# Fitting a nanobody to the polar loops of restriction endonuclease subunit S

A protein surface rich in glycine, threonine, glutamine and lysine offers little grease to bury. Its polar groups are already well served by water, so a binder must replace that water with accurately placed partners. This was the problem posed by a site, made largely of loops, on a bacterial restriction endonuclease subunit S.

Target sequence: MGEVATVSSGGTPNRAIASYWNGSIPWVSTGLINFNFINKVDEYITEEGLDNSSAKLFSQGTLLIAMYGQGKTRGKVAMLNIEATTNQACGAITTNKNILNPLFAFQNLTKRYDEIRDLSNQGGQENLSAGIIKGIEINFPKIPEQQKIASFLSLIDERITTQNKII

Starting nanobody (VHH): QVQLVESGGGLVQAGGSLRLSCAASRSISRDTEMGWYRQAPGKQRELVADIFSNGNTDYADSVKGRFTIARDNAKNTAYLQMNSLKPEDTAVYYCNADDLSNPKFNLWGQGTQVTVSS

Predicted complex (target, then binder):
Amino acid sequence: MGEVATVSSGGTPNRAIASYWNGSIPWVSTGLINFNFINKVDEYITEEGLDNSSAKLFSQGTLLIAMYGQGKTRGKVAMLNIEATTNQACGAITTNKNILNPLFAFQNLTKRYDEIRDLSNQGGQENLSAGIIKGIEINFPKIPEQQKIASFLSLIDERITTQNKII
Amino acid sequence: QVQLVESGGGLVQAGGSLRLSCAASRSISRDTEMGWYRQAPGKQRELVADIFSNGNTDYADSVKGRFTIARDNAKNTAYLQMNSLKPEDTAVYYCNADDLSNPKFNLWGQGTQVTVSS
């Protein structure tokens, strides 16, 4: 992973400073990560909040992975469909799009949820570090084939989702 | 200094229902995931269900369709509705509150016994 992507994290502006919050900049908390495309958020920060914290603005197509927690949230992945900031516990994965298609990577990591959680159980602490995330091996064909696979799997997911809503 | 207090355990016949409650003694952050874990004698503690402040839930496969987790953010309380109970559900049930943004803040309750007789 670290050879084909950059791994970073965000930050949380000080909650005691009201002028940092309720602005126009989306801010993703870890609990929003649920094998989904993130189109909306529950909280927003201001430019002042962004500039005065470790928060970082990530582009559409960035992958997020939940790094902490005892429950099932740790190891879940999501893909940003909007430009957004995140808290410090979201691992942000920005792929080199010339080598690794973001949607292909999202689908790959989604299927490997149990494997990824097993990596985070090493040493008795249930945490995914940036180092562990960078060390995740991912196998992929050339970009055109990645695009075909991702498009095909997305069509299958759409049919399953439509069928579940009808049922 | 935050404490988790479980209640609602007890003895119930197979096929019966119980509702567990877990209340935090003080306000917990919006980044906190609440969950229920259980441990039978001689077995490892296992996740039963968890819930985030936005209502996102997850369940162990063994309880899907029978158990429902819910959360009241204003009361800092999580609930576990356990229906169609089986003897295999017999365990001590522990509440957990875990700050997903800070791995150092992880709280456990004292546990409440659930016993399902055949």
């Amino acid at each position: 992973m670290g050879e084909v992507a950059t791994v970073s994290s965000g930050g949380t502006p000080n909650r005691a400073i009201a002028s940092y919050w309720n602005g126009s900049i989306p801010w993703v908390s870890t609990g929003l990560i649920n094998f989904n495309f993130i189109n909306k958020v529950d909280e927003y920060i201001t430019e002042e909040g962004l500039d005065n914290s470790s928060a970082k603005l990530f582009s559409q197509g960035t992958l997020l992975i939940a790094m902490y927690g005892q429950g099932k949230t740790r190891g879940k992945v999501a893909m940003l469909n909007i430009e957004a900031t995140t808290n410090q516990a979201c691992g942000a994965i920005t792929t080199n799009k010339n080598i690794l298609n973001p949607l292909f990577a999202f689908q790959n990591l989604t299927k490997r949820y149990d494997e990824i959680r097993d990596l985070s159980n090493q040493g008795g602490q249930e945490n995914l570090s940036a180092g562990i995330i960078k060390g995740i091996e991912i196998n992929f064909p050339k970009i055109p084939e990645q695009q075909k696979i991702a498009s095909f799997l997305s069509l299958i997911d759409e049919r399953i989702t439509t069928q579940n809503k009808i049922i | 200094q935050v404490q988790l207090v479980e209640s609602g355990g007890g003895l119930v016949q197979a096929g019966g229902s119980l509702r567990l409650s877990c209340a935090a003694s003080r306000s917990i952050s919006r980044d906190t995931e609440m969950g229920w874990y259980r441990q039978a004698p001689g077995k490892q503690r296992e996740l039963v269900a968890d819930i985030f402040s936005n209502g996102n839930t997850d369940y162990a496969d063994s309880v899907k369709g029978r158990f429902t987790i819910a959360r009241d953010n204003a009361k800092n309380t999580a609930y576990l509705q356990m229906n169609s109970l089986k003897p295999e559900d017999t365990a001590v049930y522990y509440c957990n509150a875990d700050d997903l943004s800070n791995p150092k803040f992880n709280l456990w309750g004292q546990g409440t016994q659930v016993t399902v007789s055949s």

All structures here were modelled, so read every effect on binding as a prediction, not a measurement. Residues are numbered sequentially along each chain, without an antibody scheme, and belong to the binder unless identified as the target's.

The starting design touched the site with all three complementarity-determining regions (CDRs) and with framework residues Tyr37 and Leu47. Each mutant was made from, and compared with, the baseline, meaning the best design up to that point.

## Asn56 to Tyr and Asp58 to Leu

Changing Asn56 to Tyr and Asp58 to Leu in CDR2 was predicted to reduce affinity sharply. Asn56 had hydrogen-bonded to the backbone of target Gly31, while Asp58 had rested against target Lys72 and formed a salt bridge with target Lys76. The mutant could not be placed reliably. Removing an acid beside two lysines was a plausible cost, though the edits were not separated.

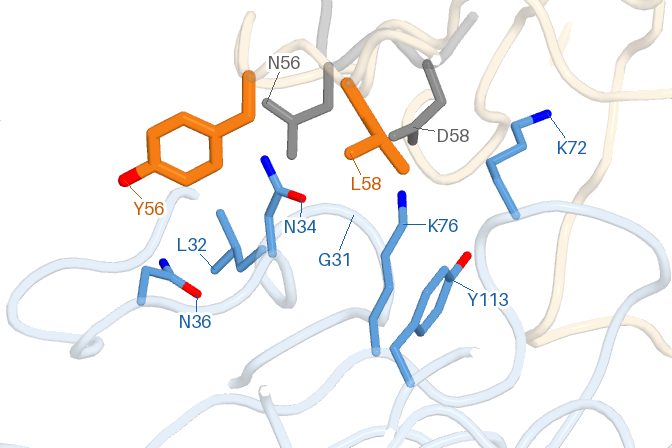
Asn56 to Tyr and Asp58 to Leu near target Gly31, Lys72 and Lys76, with old side chains gray, new ones orange and target residues blue. Here and below, any dashes link polar atoms that lie close in one sampled model; the text counts only contacts that most of the models share.

## Asp50 to Leu and Asn54 to Ser

With Asp50 to Leu and Asn54 to Ser, both in CDR2, the mutant behaved as a weaker binder in the model. Leu50 lay against target Gly71 and Lys72, but its hydrocarbon side chain could not keep aspartate's hydrogen bond to that lysine's backbone. Tyr37 also lost its bonds to the backbone of target Gly71 and Gln70. Position 54 remained peripheral, making Leu50 the likelier cause.

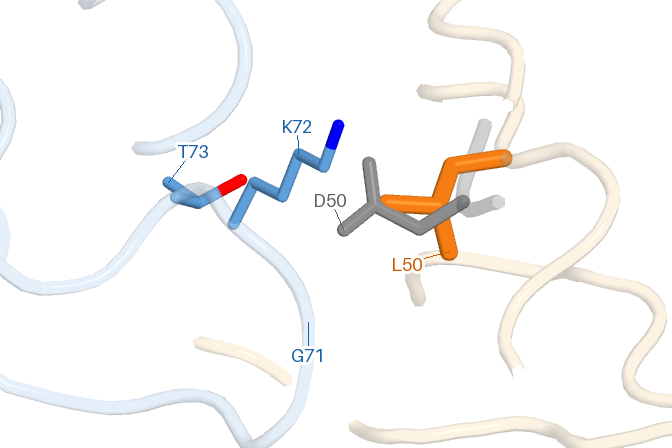
Asp50 to Leu beside target Gly71, Lys72 and Thr73.

## Asn54 to Tyr and Tyr59 to Pro

After the CDR2 edits Asn54 to Tyr and Tyr59 to Pro, predicted affinity fell steeply. No dependable pose emerged. Tyr59 had bonded through its backbone to target Lys72, and proline, which restricts the backbone and lacks an amide hydrogen, may have disturbed that arrangement. A bulky ring at position 54 could also have contributed.

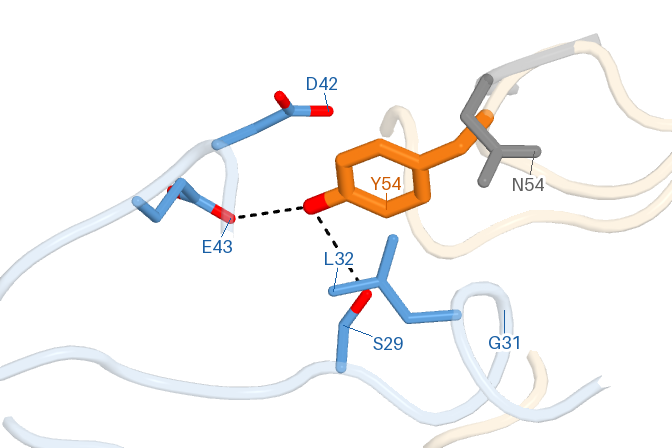
Asn54 to Tyr near target Gly31, Leu32 and Asp42.

## Leu100 to Val

Leu100 to Val, in CDR3, left the predicted advantage with the baseline. Valine still touched target Thr30 and Thr73. Elsewhere, Asn106 gained a hydrogen bond to target Gln70 and Asp31 lost its salt bridge to target Arg15. The shorter side chain perhaps filled the space less well, although the contacts did not clearly explain the loss.

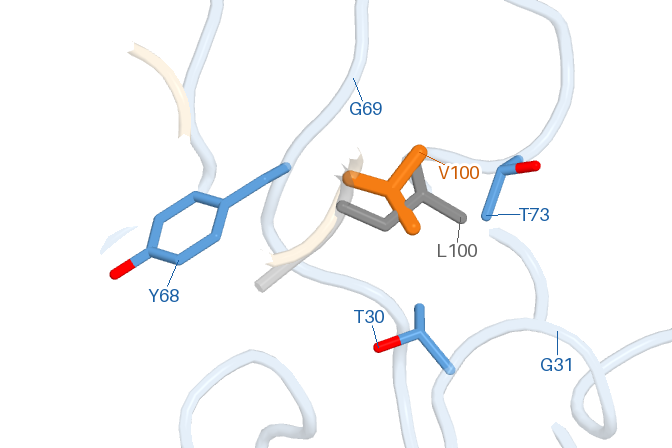
Leu100 to Val among target Thr30, Tyr68 and Thr73.

## Pro103 to Tyr

With Pro103 to Tyr, modelled binding deteriorated severely. This CDR3 proline had sat against target Tyr68, and the mutant found no trustworthy placement. Proline both pairs well with aromatic rings and stiffens a loop, so tyrosine may have sacrificed fit and shape together.

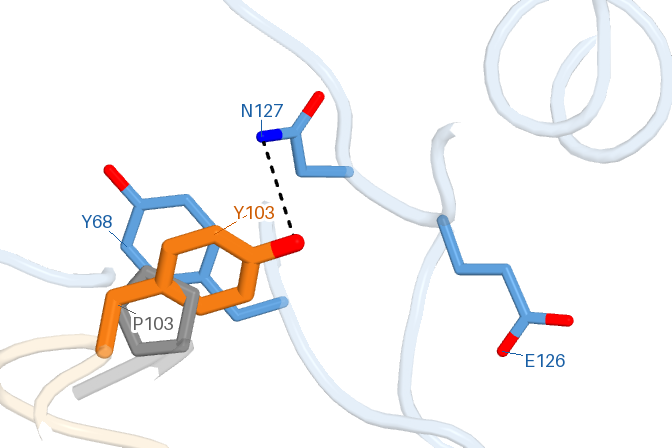
Pro103 to Tyr near target Tyr68, Glu126 and Asn127.

## Asp31 to Tyr and Asn54 to Arg

Asp31 to Tyr in CDR1, together with Asn54 to Arg, seemed to hurt predicted binding badly. The pair removed the acid that had met target Arg15 and added a long cation at the rim. Either might have been unfavorable, but the pose was too uncertain to tell.

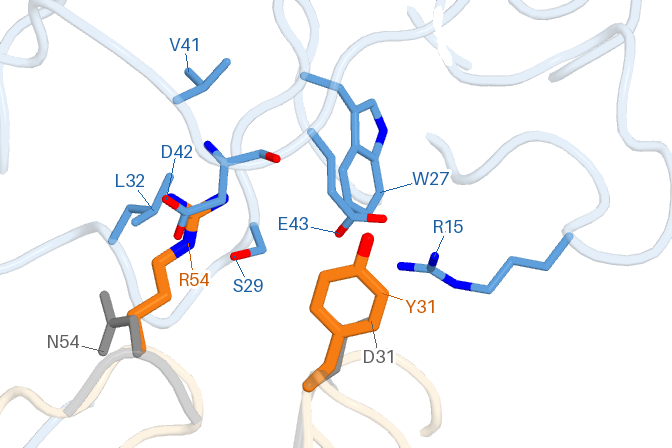
Asp31 to Tyr and Asn54 to Arg, laid onto the earlier design's pose, near target Arg15, Trp27 and Asp42.

## Leu100 to Asn

Leu100 to Asn was predicted to lower affinity. Asparagine traded leucine's packing against target Thr30 and Thr73 for a hydrogen bond to the former. The binder shifted: Phe52 reached target Thr73, but Asp50 lost its bond to the backbone of target Lys72. Threonine carries a methyl group as well as a hydroxyl, and these two apparently preferred a nonpolar neighbor.

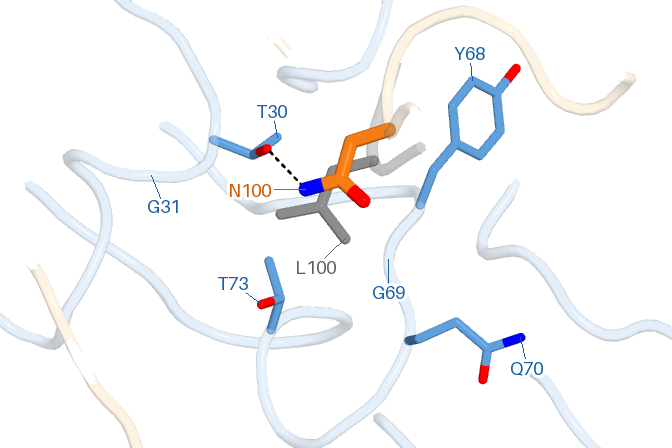
Leu100 to Asn near target Thr30, Gly69 and Thr73.

## Phe52 to Lys and Asp98 to Glu

The mutant combining Phe52 to Lys in CDR2 with Asp98 to Glu in CDR3 was modelled as an improved binder. Phe52 had covered target Gly31, whereas Lys52 sat near the like charge of target Lys76. Glu98 kept aspartate's contact with target Gly69 and its bond to the backbone of target Gln70.

Neither change obviously explained the gain. It may have been indirect, since Asp31 left target Arg15 to hydrogen-bond with target Thr30 and Gly31. Both edits entered the baseline.

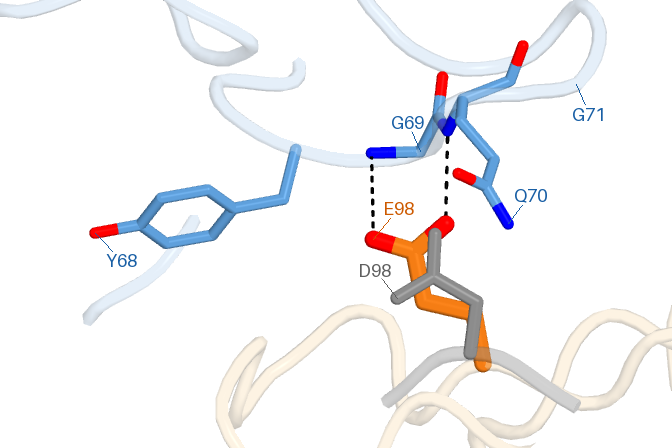
Asp98 to Glu beside target Gly69, Gln70 and Gly71.

## Glu33 to Asp and Asn54 to Ile

With Glu33 to Asp and Asn54 to Ile, computed affinity decreased greatly. In CDR1, Glu33 had bonded to target Thr73 and the backbone of target Gly71. Aspartate, one methylene shorter, held no lasting contact. Ile54 settled against target Gly31 and Leu32, and the pose moved. Lost reach at position 33 was a reasonable, though unisolated, explanation.

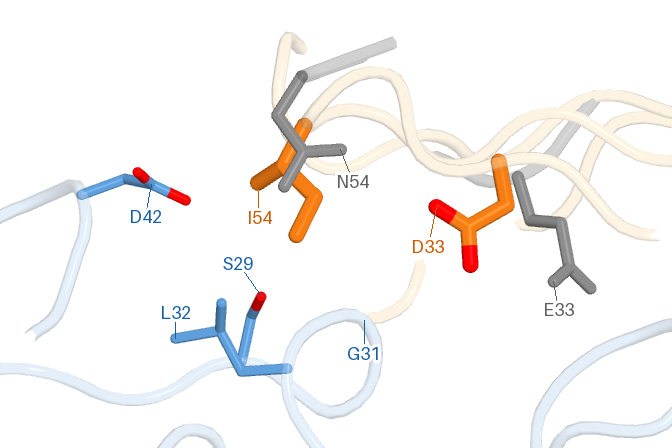
Glu33 to Asp and Asn54 to Ile, with the old binder laid onto the new pose, near target Gly31, Leu32 and Asp42.

## Asp50 to Glu and Ser101 to Asn

Asp50 to Glu with Ser101 to Asn gave the mutant the predicted advantage. Glu50 kept the bond to the backbone of target Lys72 and added packing against target Gly71. In CDR3, Ser101 had bonded to target Gln88 only through its backbone. Asn101 retained that link, leaned on target Asn87 and Gln88, and used its amide to bond with target Thr12 and Gln88.

Lys52 also engaged target Thr73, while Asp31 returned to target Arg15. Both longer side chains plausibly helped by adding contacts while keeping the old ones, and both were carried forward.

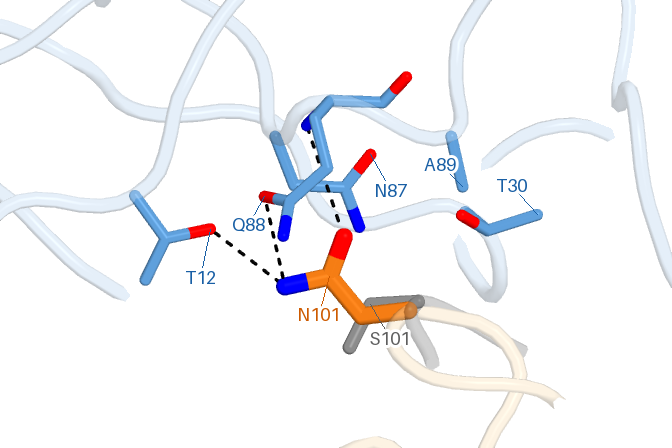
Ser101 to Asn near target Thr12, Asn87 and Gln88.

## Glu50 to Tyr and Leu100 to Ala

Modelled binding worsened markedly with Glu50 to Tyr and Leu100 to Ala. Tyr50 lay against target Gln70 and Gly71 without the bond to target Lys72, and alanine no longer packed against the target's two threonines. The binder moved, and Glu33 lost its bond to target Thr73. New contacts, including a salt bridge from Asp61 to target Lys72, apparently could not compensate.

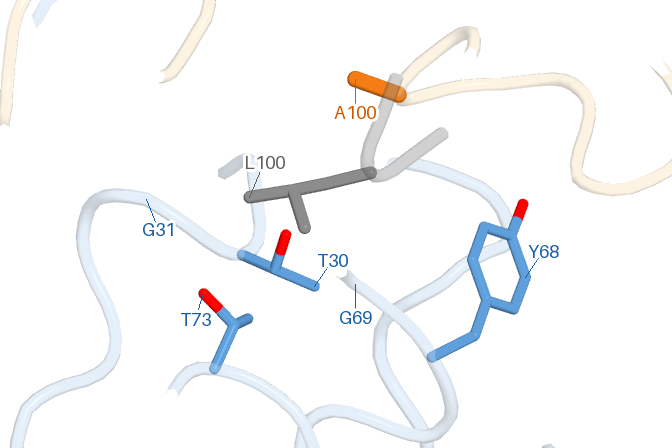
Leu100 to Ala near target Thr30, Tyr68 and Thr73.

## Asn56 to Thr

Asn56 to Thr seemed to matter little for predicted binding. Threonine only grazed target Gly31 and Asn34, giving up asparagine's hydrogen bond to the glycine backbone. That bond was probably worth little more than one to water. The baseline kept Asn56.

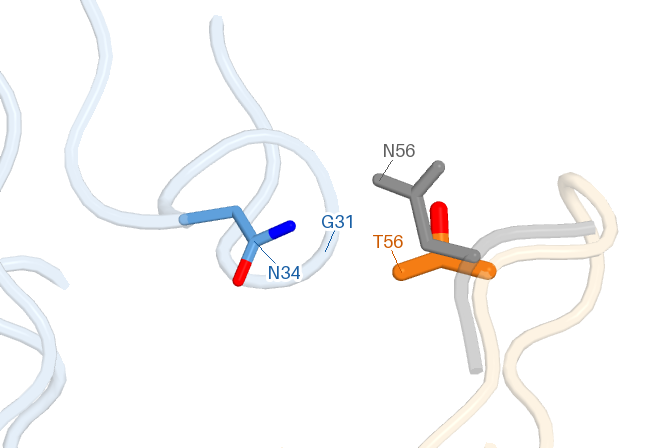
Asn56 to Thr beside target Gly31 and Asn34.

## Leu100 to Ser and Asn106 to Asp

The CDR3 edits Leu100 to Ser and Asn106 to Asp were predicted to cut affinity drastically. With no credible pose, only the old contacts offered clues. Serine lacked the nonpolar bulk that had met target Thr30 and Thr73, and aspartate lacked the amide that had bonded to target Gln70.

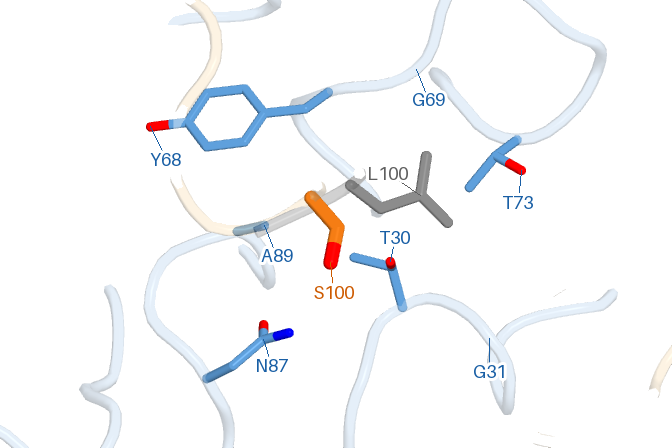
Leu100 to Ser near target Thr30, Thr73 and Ala89.

## Asp31 to Glu

The Asp31 to Glu mutant behaved as a stronger binder in the model. It exchanged the salt bridge to target Arg15 for a hydrogen bond to target Asn87. Because the charge was unchanged and the edit stood alone, extra reach was the likely benefit. Glu31 joined the baseline.

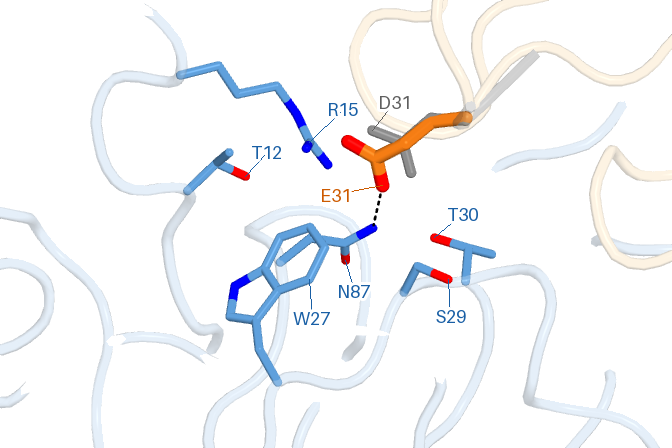
Asp31 to Glu among target Arg15, Trp27 and Asn87.

## Asn56 to Arg and Pro103 to Trp

With Asn56 to Arg and Pro103 to Trp, expected affinity dropped far below the baseline's. Arg56 kept the bond to target Gly31 and touched target Asn34, while Trp103 still met target Tyr68. However, Asn54 and Asn101 lost bonds to the backbone of target Gly31 and Gln88, respectively. The larger side chains may have displaced their neighbors.

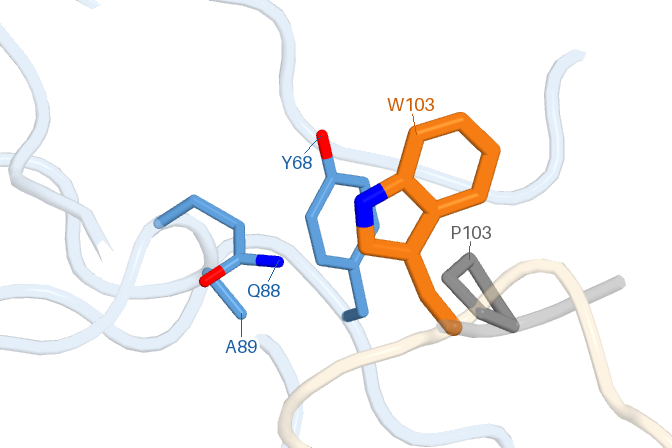
Pro103 to Trp near target Tyr68, Gln88 and Ala89.

## Glu33 to Asp and Leu100 to Asn

Against Glu33 to Asp with Leu100 to Asn, the baseline held a wide predicted lead. Asp33 again found no stable partner, and Asn100 again bonded to target Thr30 in place of packing. Target Thr73 thus lost contact with both positions, which probably contributed. Glu31 also switched from target Asn87 to target Arg15.

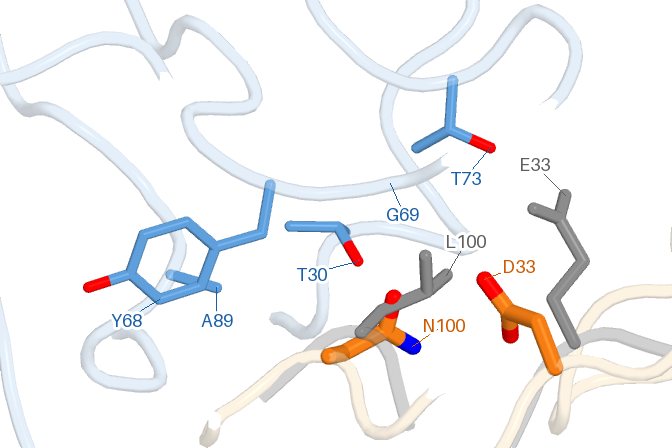
Glu33 to Asp and Leu100 to Asn near target Thr30, Tyr68 and Thr73.

## Pro103 to Leu

With Pro103 to Leu, computed binding declined steeply. Leucine touched target Tyr68 and Gln88, and Leu100 gained packing too. Yet Glu31 lost its bond to target Asn87, Asn96 its bond to target Gln70, and Lys52 its packing against target Thr73. Together with the tyrosine and tryptophan mutants, this suggested that proline's compact, rigid ring helped keep the wider interface aligned.

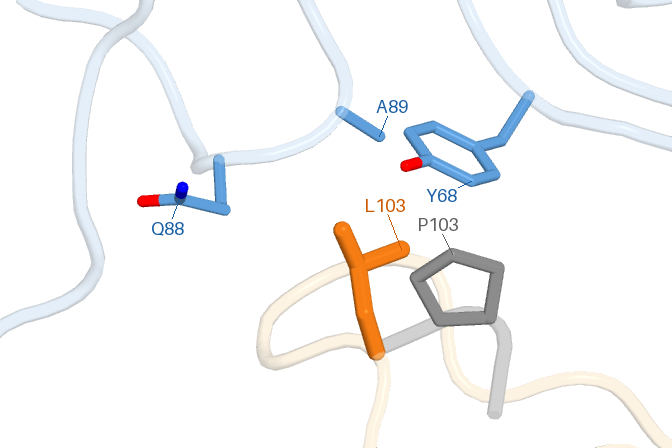
Pro103 to Leu, with the old binder laid onto the new pose, near target Tyr68, Gln88 and Ala89.

## The final design

The best design carried Asp31 to Glu, Asp50 to Glu, Phe52 to Lys, Asp98 to Glu and Ser101 to Asn. It was predicted to bind far better than the start, with a confidently modelled interface.

Final sequence: QVQLVESGGGLVQAGGSLRLSCAASRSISRETEMGWYRQAPGKQRELVAEIKSNGNTDYADSVKGRFTIARDNAKNTAYLQMNSLKPEDTAVYYCNAEDLNNPKFNLWGQGTQVTVSS

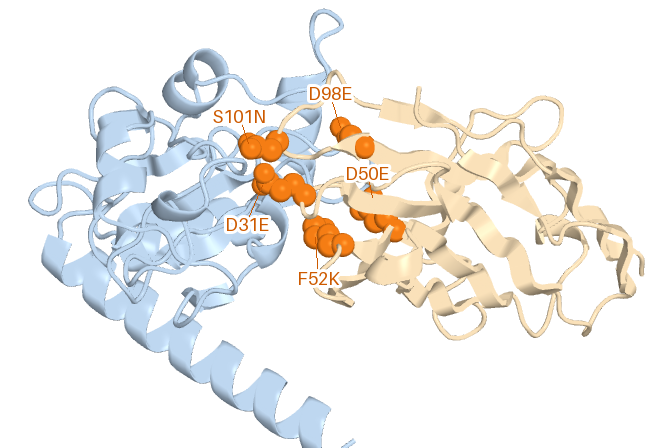
The whole final complex, with the target pale blue, the binder pale orange and side chains that differ from the start as orange spheres.

## What this target wants from a binder

The predictions favored polar side chains long enough to reach the target's loops. Tyr37, Glu50 and Glu98 bonded to the backbone from target Gln70 to Lys72, while Glu33 reached target Thr73. Glu31 and Asn101 engaged the patch around target Thr12, Asn87 and Gln88. Salt bridges joined Asp58 to target Lys76 and Arg30 to target Glu43. Lys52 was accommodated against target Thr73, but of the retained edits only Glu31 was shown to help alone.

Within this polar network, the models favored two nonpolar shapes: leucine at position 100 against target Thr30 and Thr73, and proline at position 103 against target Tyr68. Position 56 tolerated threonine.

The predictions argued against smaller or polar residues at 100 and bulky replacements at 103. On the less direct evidence of paired edits, they also disfavored shortening Glu33 or putting leucine or tyrosine at 50. New packing generally did not pay when established hydrogen bonds were lost with it.